# Fitting a minibinder to an N-acetyltransferase domain

The surface covered by this binder ran along a largely hydrophobic helical stretch, across an acidic loop and onto neighbouring strands. It belonged to an N-acetyltransferase domain-containing protein, and the 79-residue minibinder met it with its third and fourth helices and a short tail.

Target sequence: MKIETAHSSHFERLVAIWESSVRATHHFLQESDIAALRPLLLNAYLPNLTVVMARDDAGVIHGFLGVDENRIEMLFVDDASRGKGVGKLLLHYAIAEFGVNEVDVNEQNPQGVAFYRHMGFVQVGRSEVDGQGNPFPLLHMRLNRD

Starting binder: SQEEIEREFERLLRELRRAARRGDREEQLRLGVQLVEVAKESGDLEMFDTLFIVMQERGVPKDIVREVLKAMREYVRIN

Here is the predicted structure of the unmutated complex.
Amino acid sequence: MKIETAHSSHFERLVAIWESSVRATHHFLQESDIAALRPLLLNAYLPNLTVVMARDDAGVIHGFLGVDENRIEMLFVDDASRGKGVGKLLLHYAIAEFGVNEVDVNEQNPQGVAFYRHMGFVQVGRSEVDGQGNPFPLLHMRLNRD
Amino acid sequence: SQEEIEREFERLLRELRRAARRGDREEQLRLGVQLVEVAKESGDLEMFDTLFIVMQERGVPKDIVREVLKAMREYVRIN
């Protein structure tokens, strides 16, 4: 598994990974929520973040991470690829290469929260609603480093 | 009303296209952020999509697009 920079030719696959992942981990989202967010991921987020992806020797993309400065803006692993250390590989790369130390994660995604805690992030805040006012609380987490 | 919001959004998009043609960076940023505020008021995520498509098509500088994205993502999260 190698970490590579993603380019626009990869974005449709990354969107597919995002869809698979959020369906499996963000059960509070409706299909209409996912449909509304999909074009924003494709047209607003992916083109305007630093994006890295994890590829195996066969060329299959298993996950990706999007960064803006020191913030993790997105980290998604294809649902079929979970449990293979892909998320950890991506996050270690981003910490080392980009100095990432902040992330927001939905409280209702307990596997995501547990992942970041295992990786050394701690909760430093909480918002009861997301920026749209939906009842999807966000935990604000920061990497606890010496 | 929603009709008034849509008319204001379209008016500001026309102004953004003009600012992009002139290379007016300060005006592109101001209008981009203003368009985010109108889209937030509408509650319609398609307005955000339209905004980013227009900025790309008109060659709005990447640093300006990133600032407009920062304004949007305080409202719309996908993580």
């Amino acid at each position: 598994m190698k970490i590579e920079t993603a380019h626009s030719s990869h974005f449709e696959r990354l969107v597919a990974i995002w869809e698979s992942s959020v369906r499996a981990t963000h059960h509070f989202l409706q299909e209409s929520d996912i449909a509304a967010l999909r074009p924003l991921l494709l047209n607003a987020y992916l083109p305007n973040l630093t994006v890295v992806m994890a590829r195996d020797d066969a060329g299959v993309i298993h996950g990706f991470l999007g960064v803006d400065e020191n913030r993790i803006e997105m980290l998604f692993v294809d649902d079929a690829s979970r449990g293979k250390g892909v998320g950890k590989l991506l996050l270690h790369y981003a910490i080392a290469e980009f100095g990432v130390n902040e992330v927001d994660v939905n409280e209702q995604n307990p596997q995501g929260v547990a992942f970041y805690r295992h990786m050394g992030f701690v909760q430093v805040g909480r918002s009861e609603v997301d920026g749209q006012g939906n009842p999807f609380p966000l935990l604000h987490m920061r990497l606890n480093r010496d | 009303s929603q009709e008034e919001i849509e008319r204001e959004f379209e008016r500001l998009l026309r102004e953004l296209r003009r600012a992009a043609r002139r290379g007016d960076r300060e005006e592109q940023l101001r209008l981009g952020v203003q368009l985010v505020e109108v889209a937030k008021e509408s509650g319609d995520l398609e307005m955000f999509d339209t905004l980013f498509i227009v900025m790309q098509e008109r060659g709005v500088p990447k640093d300006i697009v990133r600032e407009v994205l920062k304004a949007m993502r305080e409202y719309v999260r996908i993580n």

Each mutant was made from the best design so far and compared with it, and every swap was in the binder. All structures here were predicted, and every verdict on binding was computed from them rather than measured.

## The end of helix 4 and the start of helix 3

The first swap was tyrosine 75 to threonine, at the end of helix 4. The tyrosine lay against target Gly131, and its backbone hydrogen-bonded to that of target Gln132. With this swap in place, the starting design was predicted to be the better binder by far.

Thr75 bonded to target Tyr45 instead, the binder moved, and binder Val76 lost its backbone bond to that tyrosine. The aromatic ring may have helped hold this end in position.

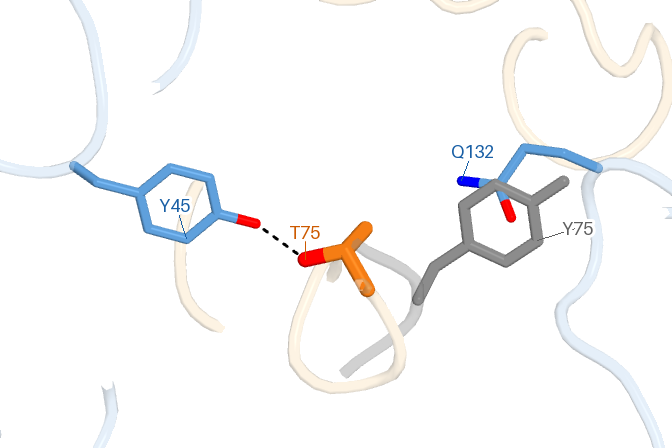
Tyrosine 75 to threonine, with the old binder laid onto the new pose, the old side chain gray, the new one orange, and target Tyr45 and Gln132 blue. In every panel, a dashed line is a polar contact in that particular model; the description keeps to bonds found in a majority of the models.

On helix 3, phenylalanine 48 to serine replaced a ring that rested on target Leu40. Computationally, this mutant bound less well than the starting design. Ser48 only grazed the leucine, and new contacts elsewhere, with target Asn48 and Asn106, did not compensate. Serine was probably too short to cover this spot.

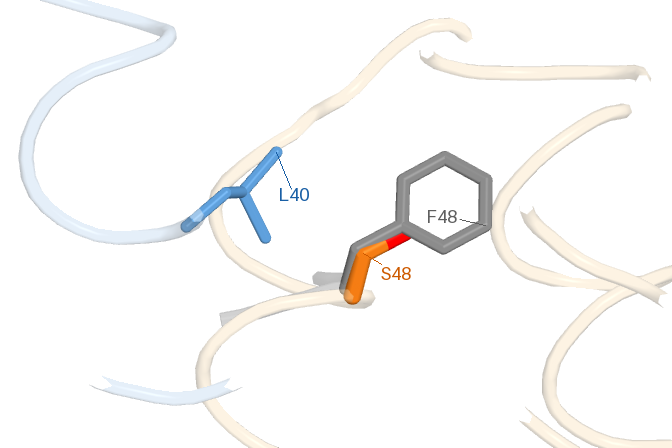
Phenylalanine 48 to serine, beside target Leu40.

One turn earlier, leucine 45 to serine changed a residue seated against target Ala36 and Leu40. Set against the starting design, its predicted binding was judged far worse. The serine hardly reached either partner, which suggested that this nonpolar patch needed a hydrophobic side chain over it.

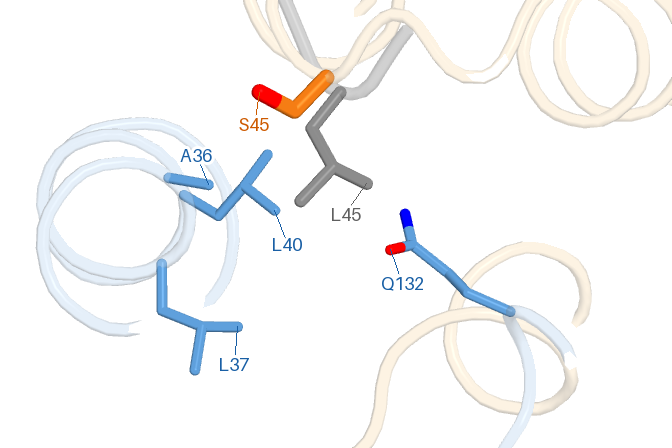
Leucine 45 to serine, with target Ala36, Leu37, Leu40 and Gln132.

## The target loops beside helix 4

Lysine 70 to arginine altered a helix 4 residue that formed a salt bridge with target Glu69. With this swap, the starting design was outperformed in the prediction, and the mutant became the best design so far.

Arg70 paired with both Asp68 and Glu69 of the target, although binder Arg73 came away from target Tyr45. Arginine's broad charged group was likely better suited to spanning adjacent acids.

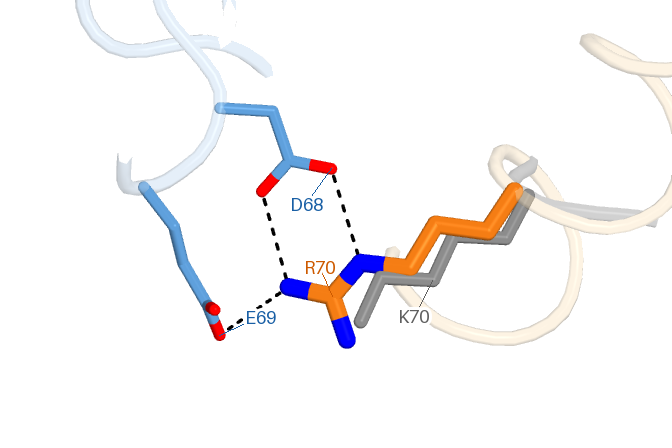
Lysine 70 to arginine, facing target Asp68 and Glu69.

Tyrosine 75 to threonine then came up again, now alongside Arg70. Here the tyrosine touched target Gly131 and Gln132, with a backbone bond to the latter. Computationally, the mutant compared very unfavorably with the best design so far. Thr75 found no lasting partner, the binder repositioned, and its Val76 again lost the bond to target Tyr45, supporting an anchoring role for Tyr75.

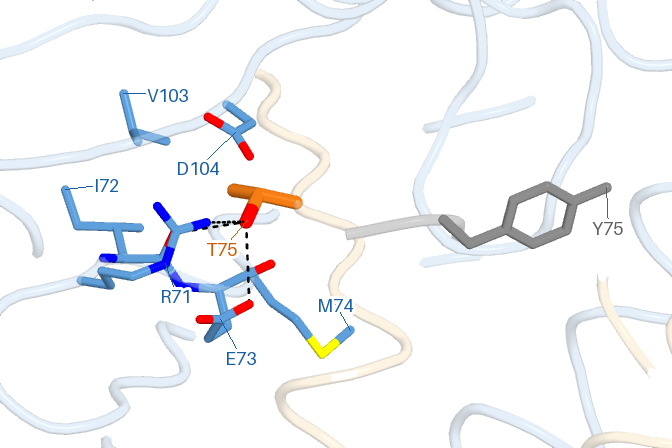
Tyrosine 75 to threonine, with the old binder laid onto the new pose, near target Arg71, Glu73, Met74 and Asp104.

The next mutant combined aspartate 49 to serine with tyrosine 75 to serine. Asp49, on helix 3, touched target Pro39 and hydrogen-bonded to target Asn43, while Tyr75 held the target's Gly131 and Gln132. Its modelled binding was judged worse.

Ser49 bonded to the backbone of target Leu40, Ser75 merely brushed target Gly131, and binder Leu45 slipped off that leucine. Losing the loop contacts was a plausible cause, but the swaps could not be separated.

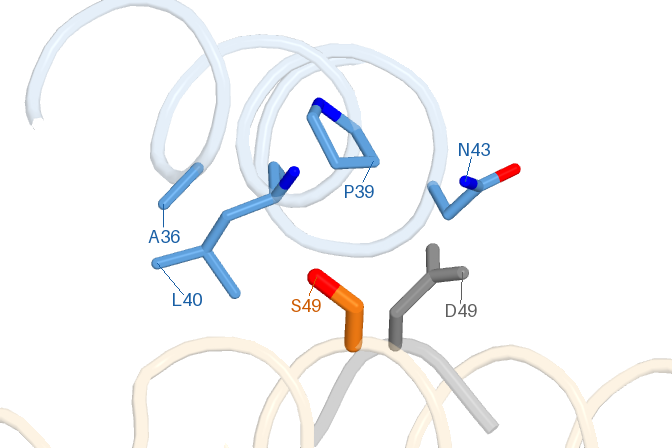
Aspartate 49 to serine, with target Ala36, Pro39, Leu40 and Asn43.

## Along the target's helical stretch

Phenylalanine 52 to methionine replaced the helix 3 ring lying over target Ala44. This swap left the best design so far as much the stronger predicted binder. The mutant could not be placed reliably on the target, so its contacts were unknown. Perhaps a flat, rigid ring covered the small alanine in a way that a flexible chain could not.

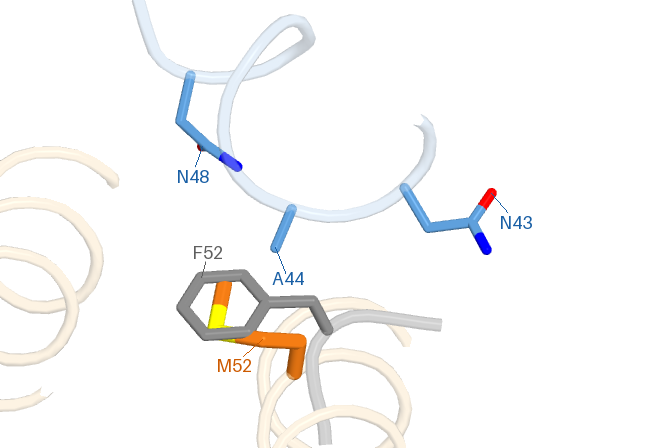
Phenylalanine 52 to methionine, with target Asn43, Ala44 and Asn48.

Leucine 45 to tryptophan returned to the residue covering target Ala36 and Leu40. Computationally, this mutant bound less favorably than the best design so far.

Trp45 kept both partners and also reached target Gln132. However, binder Tyr75 lost its backbone bond to that glutamine, and binder Leu69 left target Leu49. The bulky ring seemed to gain its contact at the expense of the wider fit.

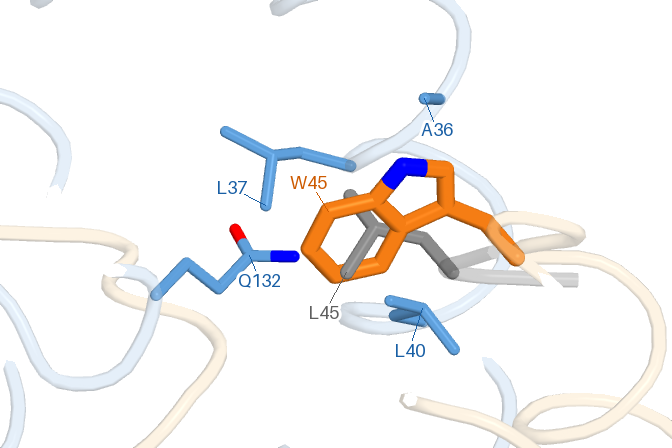
Leucine 45 to tryptophan, among target Ala36, Leu37, Leu40 and Gln132.

Valine 65 to arginine changed a helix 4 residue touching target Asn48, just beyond the helical stretch. Its predicted binding was judged better, and the swap was carried forward.

Arg65 kept the contact and added a hydrogen bond to the asparagine. Elsewhere, binder Arg66 bonded to target Thr50, and binder Arg77 paired with target Glu73. A long hydrogen-bond donor probably suited this polar edge better than valine did.

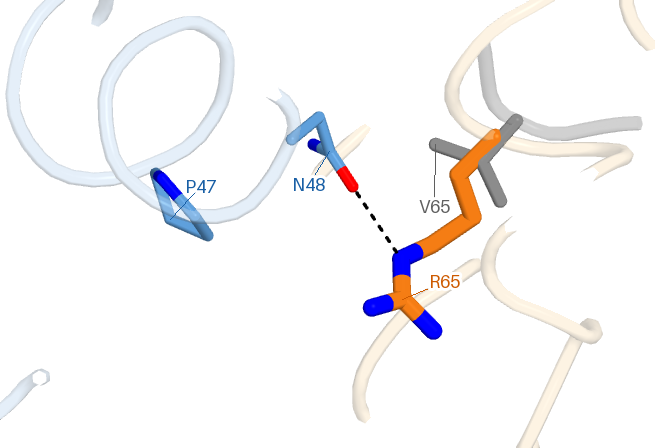
Valine 65 to arginine, next to target Pro47 and Asn48.

Aspartate 49 to asparagine altered the binder's hydrogen-bond partner for target Asn43. With this swap, the best design so far was predicted to be outperformed, so Asn49 stayed.

The hydrogen bond persisted, while the salt bridge from binder Arg77 to target Glu73 disappeared, so the contacts did not explain the gain. A neutral amide may simply have been easier to bury than a charge.

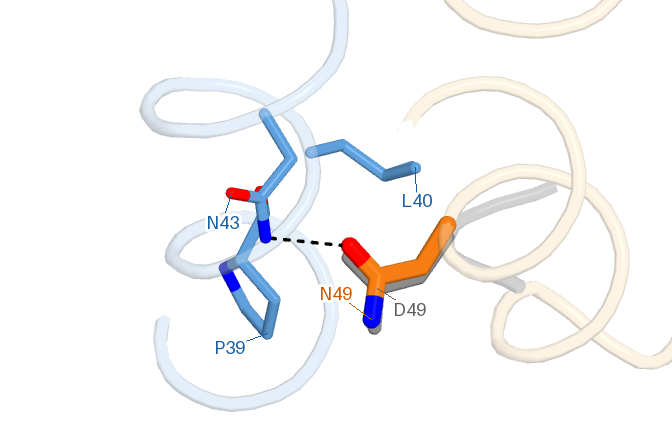
Aspartate 49 to asparagine, with target Pro39, Leu40 and Asn43.

## The tail and the helices behind it

In the tail, valine 76 to isoleucine changed a residue whose backbone hydrogen-bonded to target Tyr45. Computationally, the mutant bound comparably to the best design so far, and valine was retained. Ile76 made the same bond, and its extra carbon apparently added little.

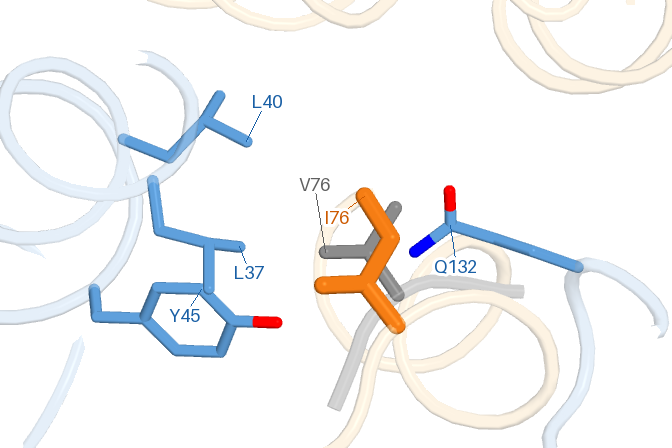
Valine 76 to isoleucine, with target Leu37, Leu40, Tyr45 and Gln132.

Arginine 73 to methionine arrived together with isoleucine 78 to valine. Arg73, on helix 4, formed salt bridges with target Asp68 and Glu73 but sat against the target's positively charged Arg71. Ile78, in the tail, nestled among target Trp18, Leu37, Leu41, Tyr45 and Met74. The mutant's modelled binding was judged better, and both swaps were kept.

Met73 lay against target Tyr45 and Glu73, with the like-charge pairing gone. Val78 still touched target Leu41, Tyr45 and Met74 and gained a backbone hydrogen bond to target Trp18, while binder Arg77 left target Leu138. Reduced repulsion or a better-seated tail could have helped, but neither swap was tested alone.

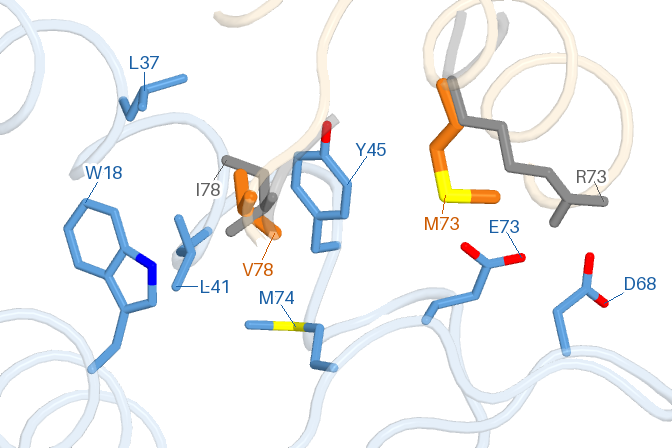
Isoleucine 78 to valine and arginine 73 to methionine, with target Trp18, Leu41, Tyr45, Asp68, Glu73 and Met74.

Glutamate 26 to alanine fell on helix 2, at a position with no consistent target partner. With this swap, the best design so far was matched in predicted binding and stayed unchanged. Ala26 was likewise outside the interface, which probably explained the tie, although binder Asn79 lost a backbone bond to target His26.

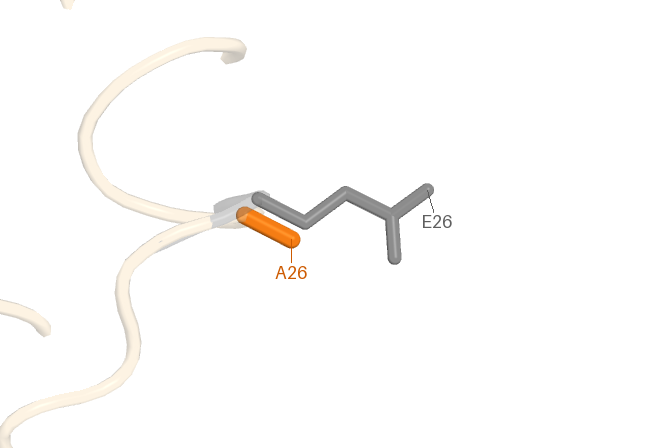
Glutamate 26 to alanine, with no target residue near enough to draw.

Asparagine 49 to tyrosine was paired with glutamate 74 to aspartate. Asn49 hydrogen-bonded to target Asn43, while Glu74, on helix 4, only skimmed target Gly131. Computationally, the mutant bound far less well than the best design so far.

Tyr49 leaned on target Pro39 and Asn43 without the hydrogen bond, and Asp74 remained peripheral. The lost bond may have mattered, but aspartate is also a poorer helix former than glutamate, so the blame remained unassigned.

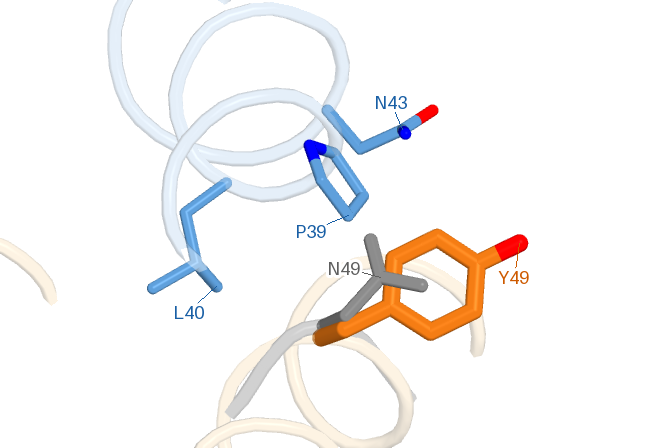
Asparagine 49 to tyrosine, with target Pro39, Leu40 and Asn43.

## Around the target's Leu40 and Tyr45

Valine 76 to phenylalanine revisited the tail residue whose backbone bonded to target Tyr45. Its predicted binding was judged worse.

Phe76 reached target Leu37 and Leu40 but gave up that bond. The backbone bonds from binder Tyr75 to target Gln132 and from binder Val78 to target Trp18 also went, though binder Asn79 gained bonds to target Asn106. Making room for the ring likely pulled the tail out of place.

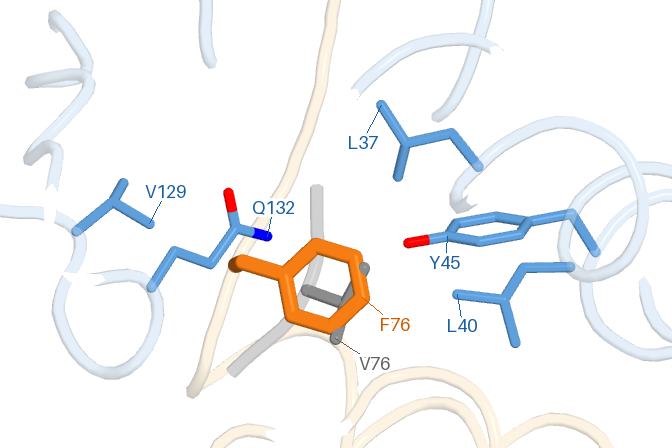
Valine 76 to phenylalanine, with target Leu37, Leu40, Tyr45 and Gln132.

Phenylalanine 48 to asparagine replaced a ring that by now only brushed target Leu40. With this swap, the best design so far was equalled in the prediction, and phenylalanine stayed. Asn48 settled against the leucine, as did binder Met72. In this background, a side chain able to reach the leucine seemed sufficient, even without a ring.

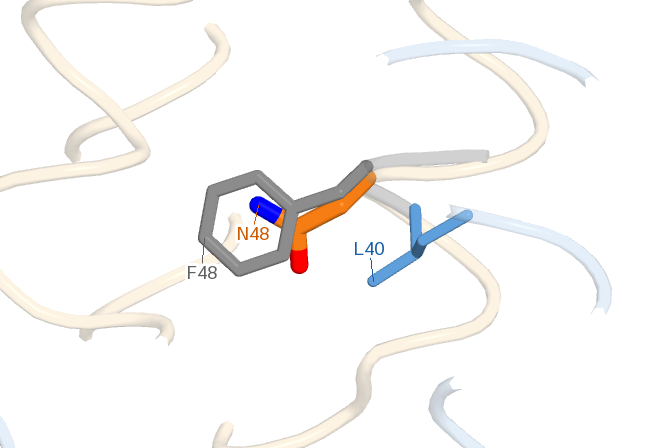
Phenylalanine 48 to asparagine, beside target Leu40.

Valine 78 to methionine changed the tail residue that touched target Leu41, Tyr45 and Met74 and bonded through its backbone to target Trp18. Computationally, the mutant bound about as well as the best design so far, and it was not kept.

Met78 added nonpolar contacts with target Trp18, Leu37 and Leu40 but lost the hydrogen bond. The gain and the loss may have cancelled out.

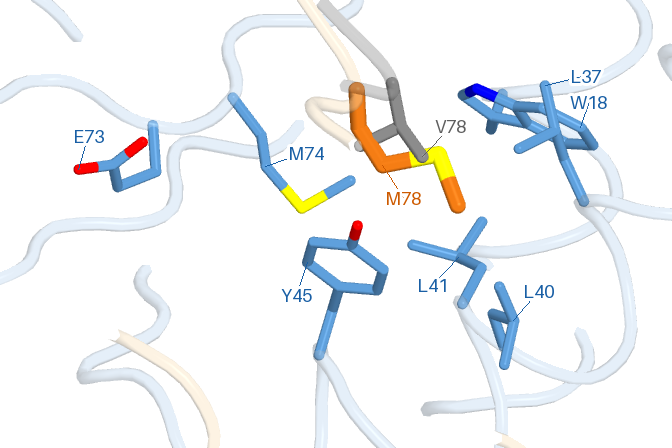
Valine 78 to methionine, among target Trp18, Leu37, Leu40, Leu41, Tyr45 and Met74.

## The contact face of helix 4

Leucine 69 to lysine altered a residue surrounded by target Ala44, Tyr45, Asn48 and Leu49. Its modelled binding was judged far worse. Lys69 formed a salt bridge with target Asp68 but abandoned the alanine and tyrosine. The ion pair probably could not repay the cost of putting a charge in a largely hydrophobic site.

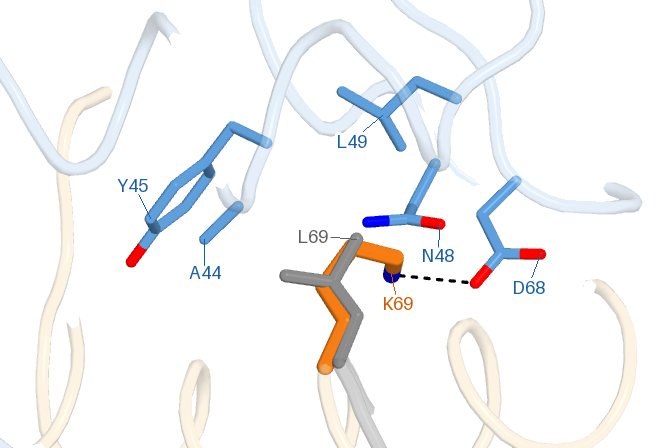
Leucine 69 to lysine, with target Ala44, Tyr45, Asn48, Leu49 and Asp68.

Tyrosine 75 to arginine replaced the residue lying along target Gly131 and Gln132 and bonded to the latter's backbone. With this swap, the best design so far remained the better predicted binder.

Arg75 kept the glycine contact and the backbone bond but no longer rested against the glutamine, and binder Val78 lost its bond to target Trp18. Arginine appeared to be only a partial substitute for the ring.

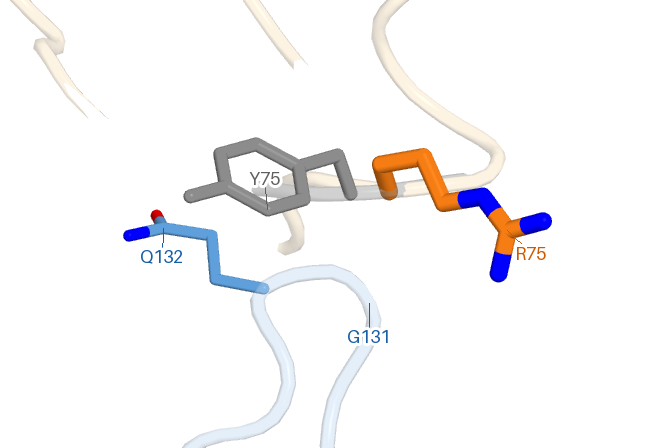
Tyrosine 75 to arginine, beside target Gly131 and Gln132.

## The whole interface

The best design overall carried aspartate 49 to asparagine, valine 65 to arginine, lysine 70 to arginine, arginine 73 to methionine and isoleucine 78 to valine. It was predicted to bind far better than the start, with a confidently modelled interface.

Final binder: SQEEIEREFERLLRELRRAARRGDREEQLRLGVQLVEVAKESGDLEMFNTLFIVMQERGVPKDIRREVLRAMMEYVRVN

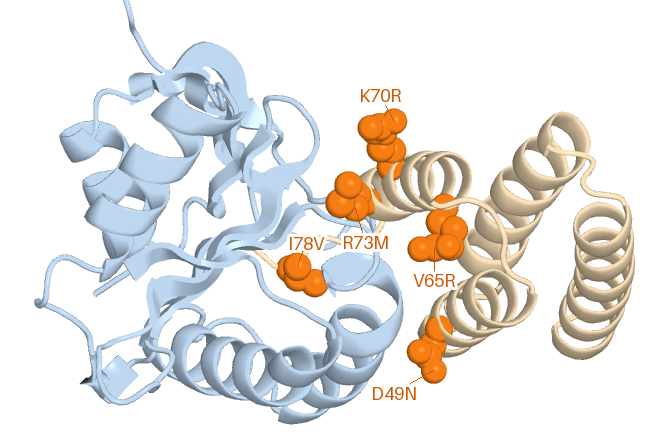
The final complex, with the target pale blue, the binder pale orange and the side chains that differ from the start as orange spheres.

The predictions favored a hydrophobic centre, with binder Leu45, Phe52 and Leu69 covering the target from Ala36 to Leu49, and binder Tyr75 against the target's Gly131 and Gln132. Around it, they preferred a neutral amide at binder position 49 for target Asn43, arginine at 65 for target Asn48, and arginine at 70 for target Asp68 and Glu69. Methionine at 73 and valine at 78 were favored as a pair.

In the binder's tail, valine or isoleucine at 76 preserved the backbone bond to target Tyr45, and position 78 accepted valine or methionine. Binder position 48 tolerated asparagine, though serine had fared worse earlier.

The predictions argued against serine at 45, methionine at 52, lysine at 69 and every tested replacement of Tyr75. They also disfavored large rings at 45 and 76, where extra contact came at the price of backbone hydrogen bonds to the target.